# Fitting a minibinder to a charged and hydrophobic nuclease surface

A surface that mixes hydrophobic side chains with charged ones poses two problems at once. A binder has to cover the hydrophobic groups, yet leave the nearby charges either in water or with suitable partners. This site, on a nuclease from a Candidatus Woesearchaeota archaeon, set leucines and an isoleucine among lysines and glutamates.

The target sequence, possibly one domain of the protein, was: MKIYLLLLLVLTSCTPSSELDGPFLVIDVIDGDTLKIDSLEKIRLSGINTPEKKECHYQESKEKLNELVSNKSIYLEKDYTNKGRYGRLLRYVHTKDQDINKFLVLNGYAKVYDKYAYDTKKYKELKELEHIARLQKLGVWTCKETIIN

The starting design, an 83-residue minibinder, was: QPIDPEALYAYGKAYMGDRVDALLSNDDNEDIVEMREALKRAFRRTLARERASASLSSSEKLLLSLSSPKAIIIFIYYYILPD

Predicted structure:
């Protein structure tokens, strides 16, 4: 079968990321793009933005992040910039099973944060995943736009 | 080492739910075709980023050249999911 041939080819070329720091345990999920780890540091999920408190889909995005990371070891991958303006660590978050930043975008729990595209290591692949979630009208893409100014 | 096709499918289902079945079908629906193409583009960009200090292997170049709907599971497993 052709899929087995492709799998064999990928196996011989696949390389794991060597930039992951961890493991850490999550002690609190603050919202859909912010969590706190056992070293007491706050982690801001790089390149994505989730609804703020009182915005459409806030609770769903927060609960999904909690579901994905609770009772699991996580691993952190640095972005170009180490810390945001509030001293939060800017990271791509991984579990053994998942790239959490990509999962949240692909499934409509987060939008890509376009403001810092030039300073976002995974911007281009995240935008492709966002396009999929938008085409399928998932999660945050079912929310009505606020017309202000 | 052989990859278990059931495990690959389960990862796709975990990430995308029933949408993985649409991706694997012969459906010519405009949105499904574009979804396959967007996943291929995400794969290409991931490889380009991971290869900033190294060239793509012959296997990775071959995978990028394929248009098989079944290649989507490989994209999900190796390049959207973590190690």
């Amino acid at each position: 079968m052709k899929i087995y041939l492709l799998l064999l080819l990928v196996l011989t070329s696949c390389t794991p990321s060597s930039e992951l720091d961890g493991p850490f345990l999550v002690i609190d999920v603050i919202d859909g793009d912010t969590l706190k780890i056992d070293s007491l540091e706050k982690i801001r999920l790089s390149g994505i933005n989730t609804p703020e408190k009182k915005e459409c889909h806030y609770q769903e995005s927060k609960e999904k992040l909690n579901e994905l990371v609770s009772n699991k070891s996580i691993y952190l991958e640095k972005d170009y910039t180490n810390k945001g303006r509030y001293g939060r660590l800017l990271r791509y978050v991984h579990t053994k099973d998942q790239d959490i930043n990509k999962f949240l975008v692909l499934n409509g729990y987060a939008k890509v944060y376009d403001k810092y595209a030039y300073d976002t290591k995974k911007y281009k692949e995240l935008k492709e995943l966002e396009h999929i979630a938008r085409l399928q009208k998932l999660g945050v893409w079912t929310c009505k736009e606020t017309i202000i100014n | 080492q052989p990859i278990d096709p059931e495990a690959l499918y389960a990862y796709g289902k975990a990430y995308m739910g029933d949408r993985v079945d649409a991706l694997l079908s012969n459906d010519d629906n405009e949105d499904i075709v574009e979804m396959r193409e967007a996943l291929k583009r995400a794969f290409r960009r991931t490889l380009a980023r991971e290869r900033a200090s190294a060239s793509l292997s012959s296997s990775e170049k071959l995978l990028l050249s394929l248009s098989s709907p079944k290649a989507i599971i490989i994209f999900i497993y190796y390049y959207i999911l973590p190690d």

All structures and outcomes here came from a structure prediction model and its scoring of the interface, and none was confirmed by experiment. Each candidate was made by substitution in the best binder so far, the running best, and was then compared with it.

## The two ends of helix 3

The first candidate combined T to Y at position 46 with R to E at position 49. The binder's T46 had only grazed target K102 and E125. Its R49 had formed a salt bridge with target E125 and rested against K121 and K122, close to the like charges of K102 and K122.

The pair was predicted to diminish binding, and the starting design was retained. The model could not place the candidate with confidence. A glutamate may have been repelled by target E125, or the tyrosine may have been too bulky, but the two effects could not be separated.

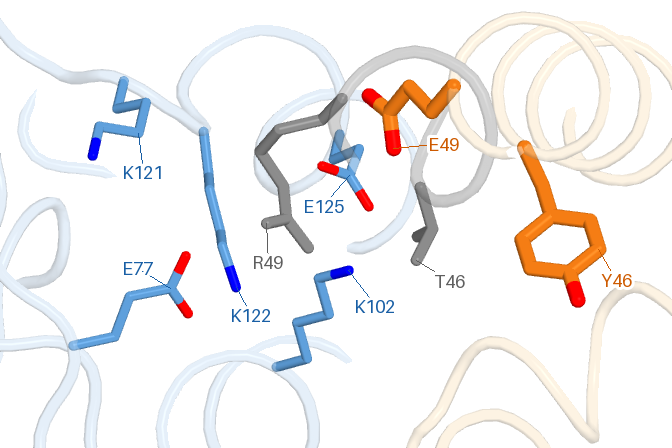
T to Y at position 46 and R to E at position 49 near target K102, K121, K122 and E125, with old side chains gray, new ones orange and target residues blue. Throughout, dashed lines are the polar contacts of just the one model drawn; a bond that most other predictions lack is treated as absent in the text.

At the other end of the helix came D to W at position 31, where the aspartate had made only glancing contact with target L135. The modelled interface improved greatly, and this candidate became the running best.

The new W31 lay against target L135, probably offering it a broad nonpolar face that a small, charged aspartate could not. The pose also shifted. Binder M35 reached target L135, binder Y15 settled against target D99, and binder A42 met target E125. In exchange, binder R45 lost its salt bridge to target E128, and binder R19 gave up its packing against target Q136 and its hydrogen bond to the L106 backbone.

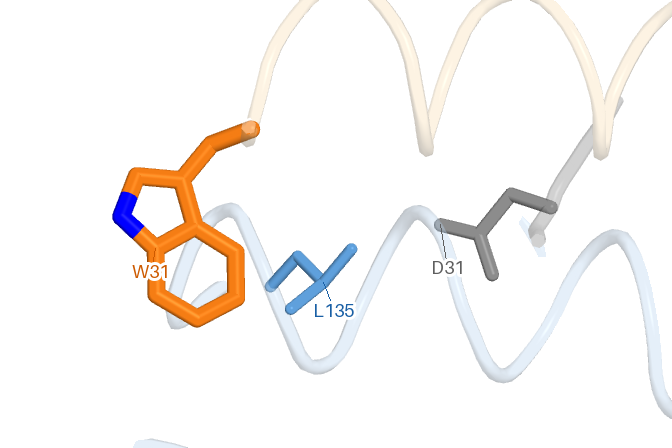
D to W at position 31 beside target L135, with the old binder laid onto the new pose.

## Helix 4 and the hydrophobic patch

Next was L to Y at position 62, a helix 4 site with no consistent target contact. By the model, this candidate was far less likely to bind. It had no reliable pose, and the interface contacts did not explain the loss.

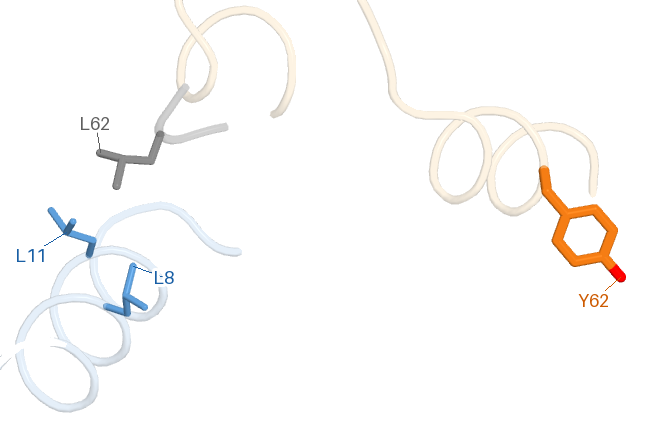
L to Y at position 62, overlaid on the earlier pose with target L8 and L11.

In helix 1, M to E at position 16 replaced a side chain that had leaned on target L106. The result was far inferior by the score. No trustworthy pose emerged, but a plausible reason was the cost of stripping water from a carboxylate to set it beside a leucine.

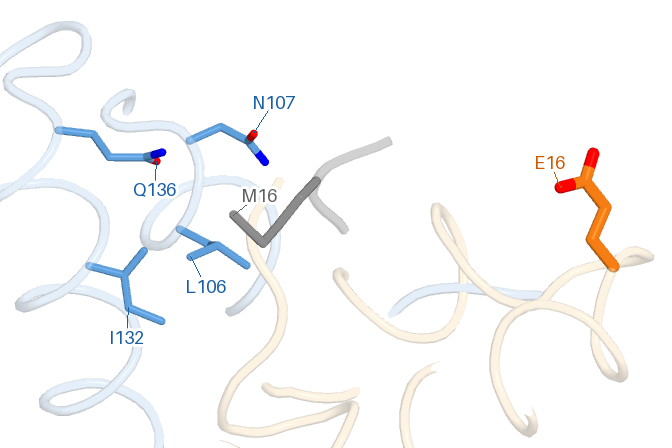
M to E at position 16, overlaid on the earlier pose with target L106, N107, I132 and Q136.

Another candidate carried L to H at position 62, whose leucine had no steady partner on the target. It was predicted to bind much more weakly, and its placement was uncertain. With two different rings now disfavored here, the leucine may have been supporting the binder's own fold.

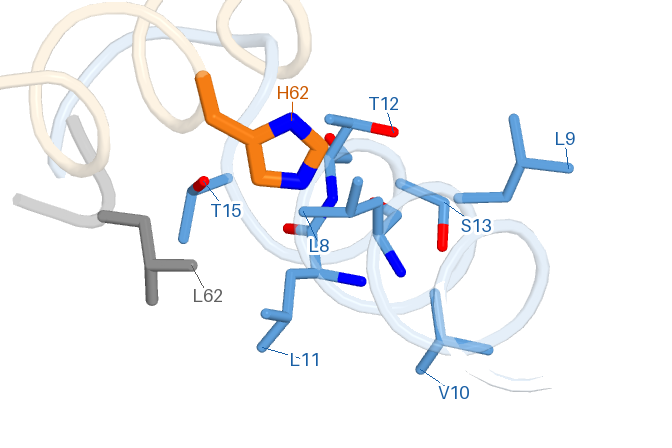
L to H at position 62, overlaid on the earlier pose with target residues including L8, L11 and T12.

L to V at position 39 was then paired with F to M at position 75. Binder L39 had touched target I132, whereas F75, in helix 5, had made no lasting contact. The modelled interface deteriorated sharply, leaving no dependable pose. The shorter valine may have fallen short of I132, or removing the phenylalanine may have loosened the binder's core.

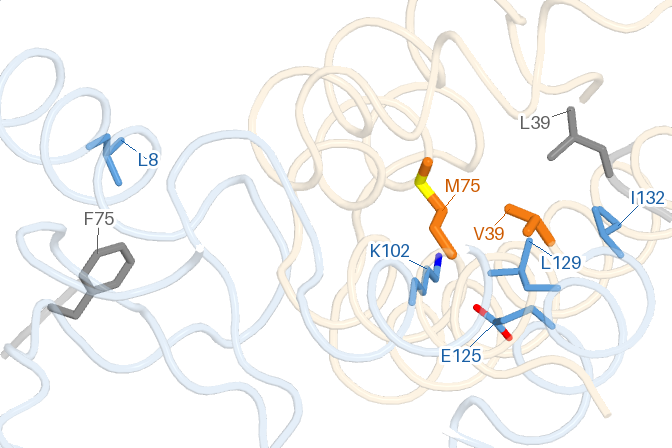
L to V at position 39 and F to M at position 75, overlaid on the earlier pose with target L8, K102, E125, L129 and I132.

## The patch and its polar border

Binder R19, in helix 2, had hydrogen-bonded to target N107 and Q136. The substitution R to Y at position 19 was predicted to diminish binding greatly, and the model found no convincing arrangement. Arginine can donate hydrogen bonds in several directions from a flexible chain, so a rigid ring with a single hydroxyl probably could not serve both amides.

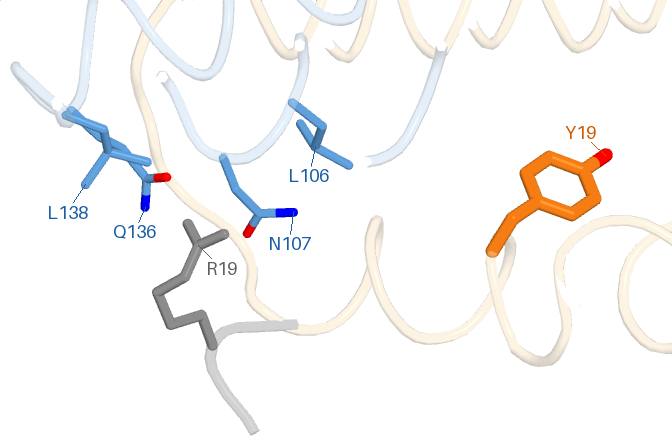
R to Y at position 19, overlaid on the earlier pose with target L106, N107, Q136 and L138.

E to A at position 34 trimmed a side chain that had hydrogen-bonded to target H131 and lain against both H131 and L135. By the score, this candidate was far inferior. Its pose was unresolved, but alanine has neither the polar group nor the reach of glutamate, and either loss could have mattered.

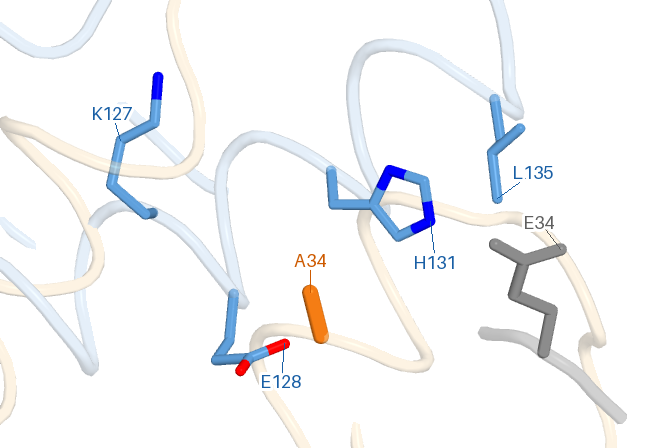
E to A at position 34, overlaid on the earlier pose with target K127, E128, H131 and L135.

The next candidate joined M to F at position 16 with R to T at position 49. The methionine had contacted target L106, while the arginine had touched target K121 and K122 and paired with E125. Predicted binding was much weaker, with no credible pose. A rigid ring may have fitted poorly where a flexible methionine had sat, although neither substitution was tested alone.

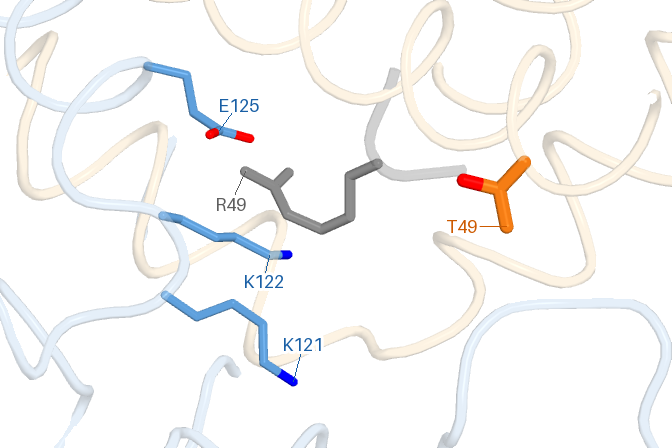
R to T at position 49, overlaid on the earlier pose with target K121, K122 and E125.

L to K at position 39 changed a residue that had rested on target I132. The model rated binding far less likely and could not settle on a placement. Lysine would probably have brought an unpaired charge into the nonpolar area around target L129 and I132.

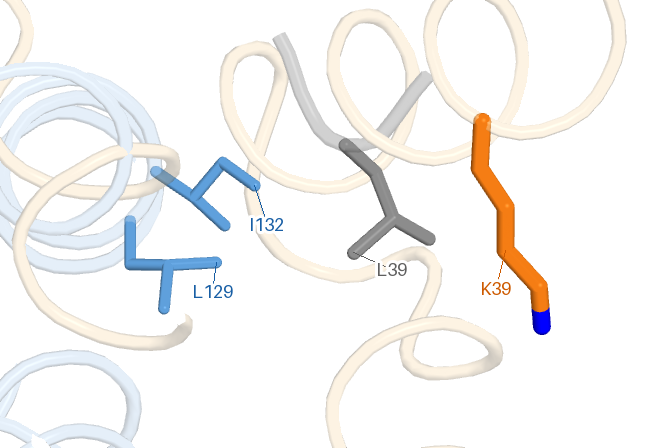
L to K at position 39, overlaid on the earlier pose with target L129 and I132.

## Helices 1 and 3 along the charged flank

Y to L at position 11 came together with F to L at position 75. Binder Y11 had just brushed target K102 and L129, and binder F75 had lacked any regular contact. The modelled interface deteriorated severely, and no clear pose remained. Such sparse contacts explained little, though either aromatic ring might have helped hold the binder's helices together.

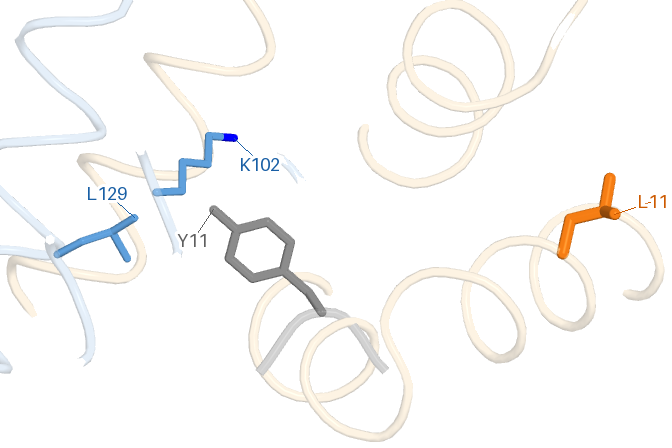
Y to L at position 11, overlaid on the earlier pose with target K102 and L129.

The running best, still differing from the start only by W31, then received A to K at position 14 and T to H at position 46. The backbone of binder A14 had hydrogen-bonded to target Q98, and binder T46 had by now formed a hydrogen bond with target K102. Together the substitutions were predicted to boost binding, and both were carried forward.

Binder K14 kept the backbone bond and also lay against target Q98, while binder H46 preserved the bond to target K102. As the pose shifted, binder Y11 gained a hydrogen bond to target E125, and binder A42 lost contact with that glutamate. The longer lysine or the new tyrosine bond may have helped, but neither substitution could be credited alone.

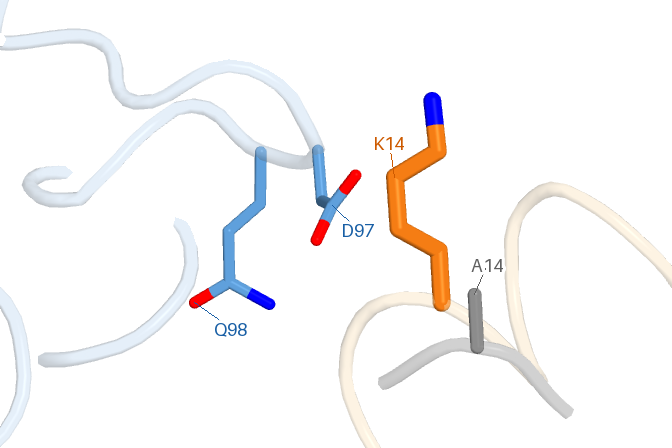
A to K at position 14 beside target D97 and Q98, with the old binder laid onto the new pose.

On this background, E to A at position 34 was combined with R to Q at position 45. Binder E34 had retained its contacts with target H131 and L135. Binder R45 had lain against target K124 and E125, despite sharing the lysine's charge.

This candidate was predicted to bind far more weakly and could not be positioned reliably. The alanine had already caused a large drop by itself, so the result said little about the glutamine.

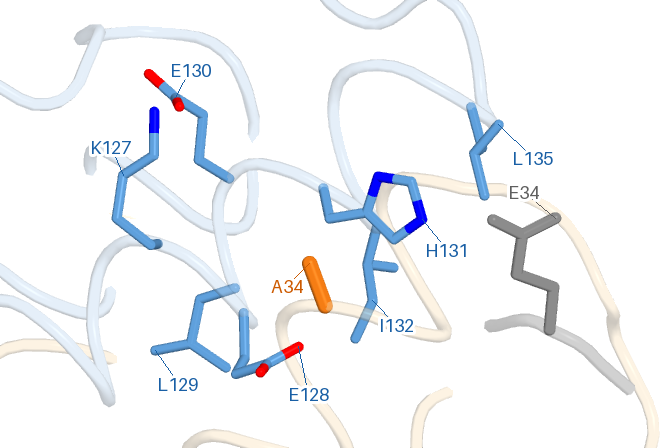
E to A at position 34, overlaid on the earlier pose with target residues including H131, I132 and L135.

Y to I at position 11 replaced the tyrosine that now hydrogen-bonded to target E125. Binding became much less likely, by the model, and the pose was uncertain. This single substitution pointed to the tyrosine itself, presumably because isoleucine could supply neither its hydroxyl nor its flat ring.

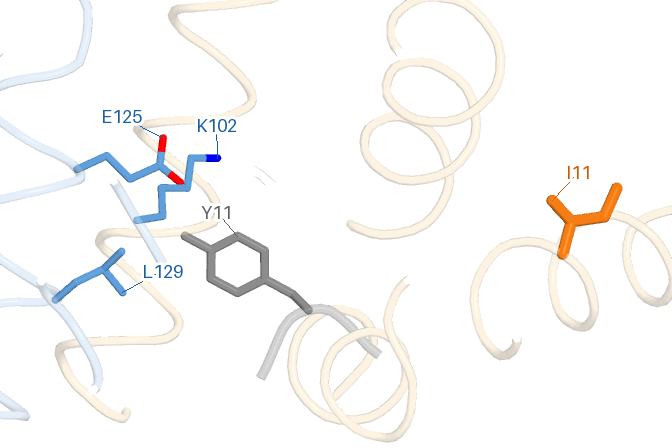
Y to I at position 11, overlaid on the earlier pose with target K102, E125 and L129.

R to I at position 49 exchanged the arginine that had touched target K122 and formed a salt bridge with E125. The candidate was about level by the score, so the running best kept its arginine.

In a shifted pose, binder I49 still contacted target K122, without the salt bridge. That bridge therefore seemed dispensable, perhaps because nearby target lysines offset the attraction to E125. In hindsight, losing it was unlikely to be the whole explanation for the earlier results involving position 49.

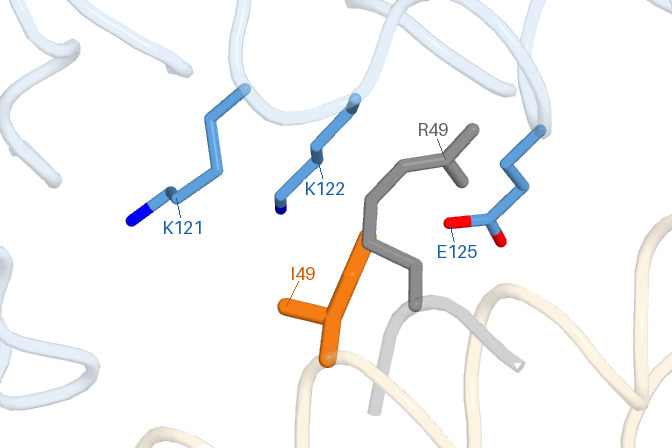
R to I at position 49 beside target K121, K122 and E125.

K to G at position 14 was tried with Y to R at position 15. The lysine had engaged target Q98. The tyrosine had nestled against target Q98, D99, K102 and F103, hydrogen-bonding to the D99 backbone and, through its own backbone, to N107.

The pair was predicted to diminish binding severely, and no firm pose was found. Arginine may have fitted the tyrosine's niche poorly, especially beside target K102, and glycine may have destabilized the helix.

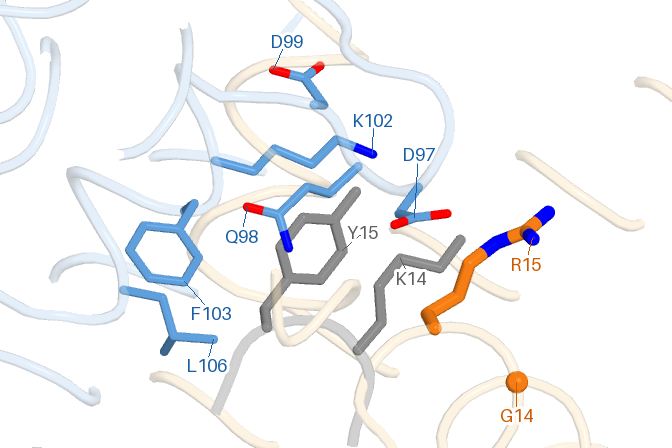
K to G at position 14 and Y to R at position 15, overlaid on the earlier pose with target residues including Q98, D99, K102 and F103.

R to A at position 41 was coupled with R to N at position 45. Binder R41 had lain against target E128 in a salt bridge, and binder R45 had contacted target K124 and E125. The candidate proved far inferior by the score, with no secure placement. The shorter side chains may have left both glutamates poorly partnered, though the share of each substitution was unknown.

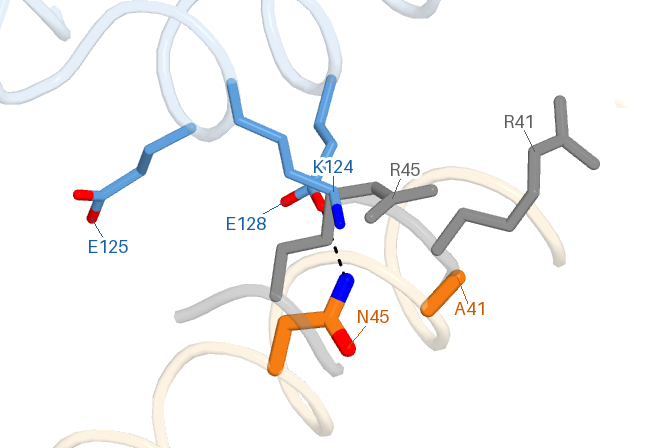
R to A at position 41 and R to N at position 45 with target K124, E125 and E128.

## The interface as a whole

The best design overall carried A to K at position 14, D to W at position 31 and T to H at position 46. It was predicted to bind far more tightly than the start, and its interface was modelled with confidence.

Its sequence was: QPIDPEALYAYGKKYMGDRVDALLSNDDNEWIVEMREALKRAFRRHLARERASASLSSSEKLLLSLSSPKAIIIFIYYYILPD

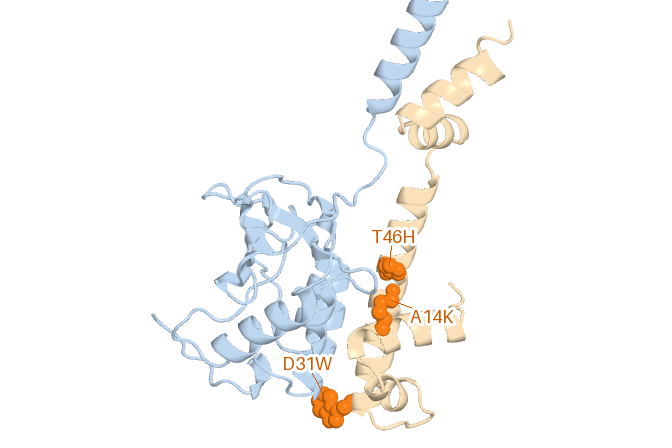
The final complex, with the target pale blue, the binder pale orange and side chains that differ from the start as orange spheres.

The predictions favored nonpolar cover for target L106, I132 and L135, supplied by binder M16, W31, M35, A38 and L39. The large ring at position 31 gave the clearest gain, while a charge at position 16 or 39 was strongly disfavored. Around that patch they favored long hydrogen-bonding side chains: binder Y11 for target E125, binder R19 for target N107 and Q136, and binder E34 for target H131.

Binder K14 and H46 were favored as a pair, and the case for keeping Y15, R41 and R45 likewise rested on combined substitutions. Position 49 accepted either arginine or isoleucine. The changes to avoid, by the model, were putting charge against the hydrophobic patch, removing the hydrogen-bonding groups around it, and replacing binder L62 with a polar ring, even though that leucine had no steady contact with the target.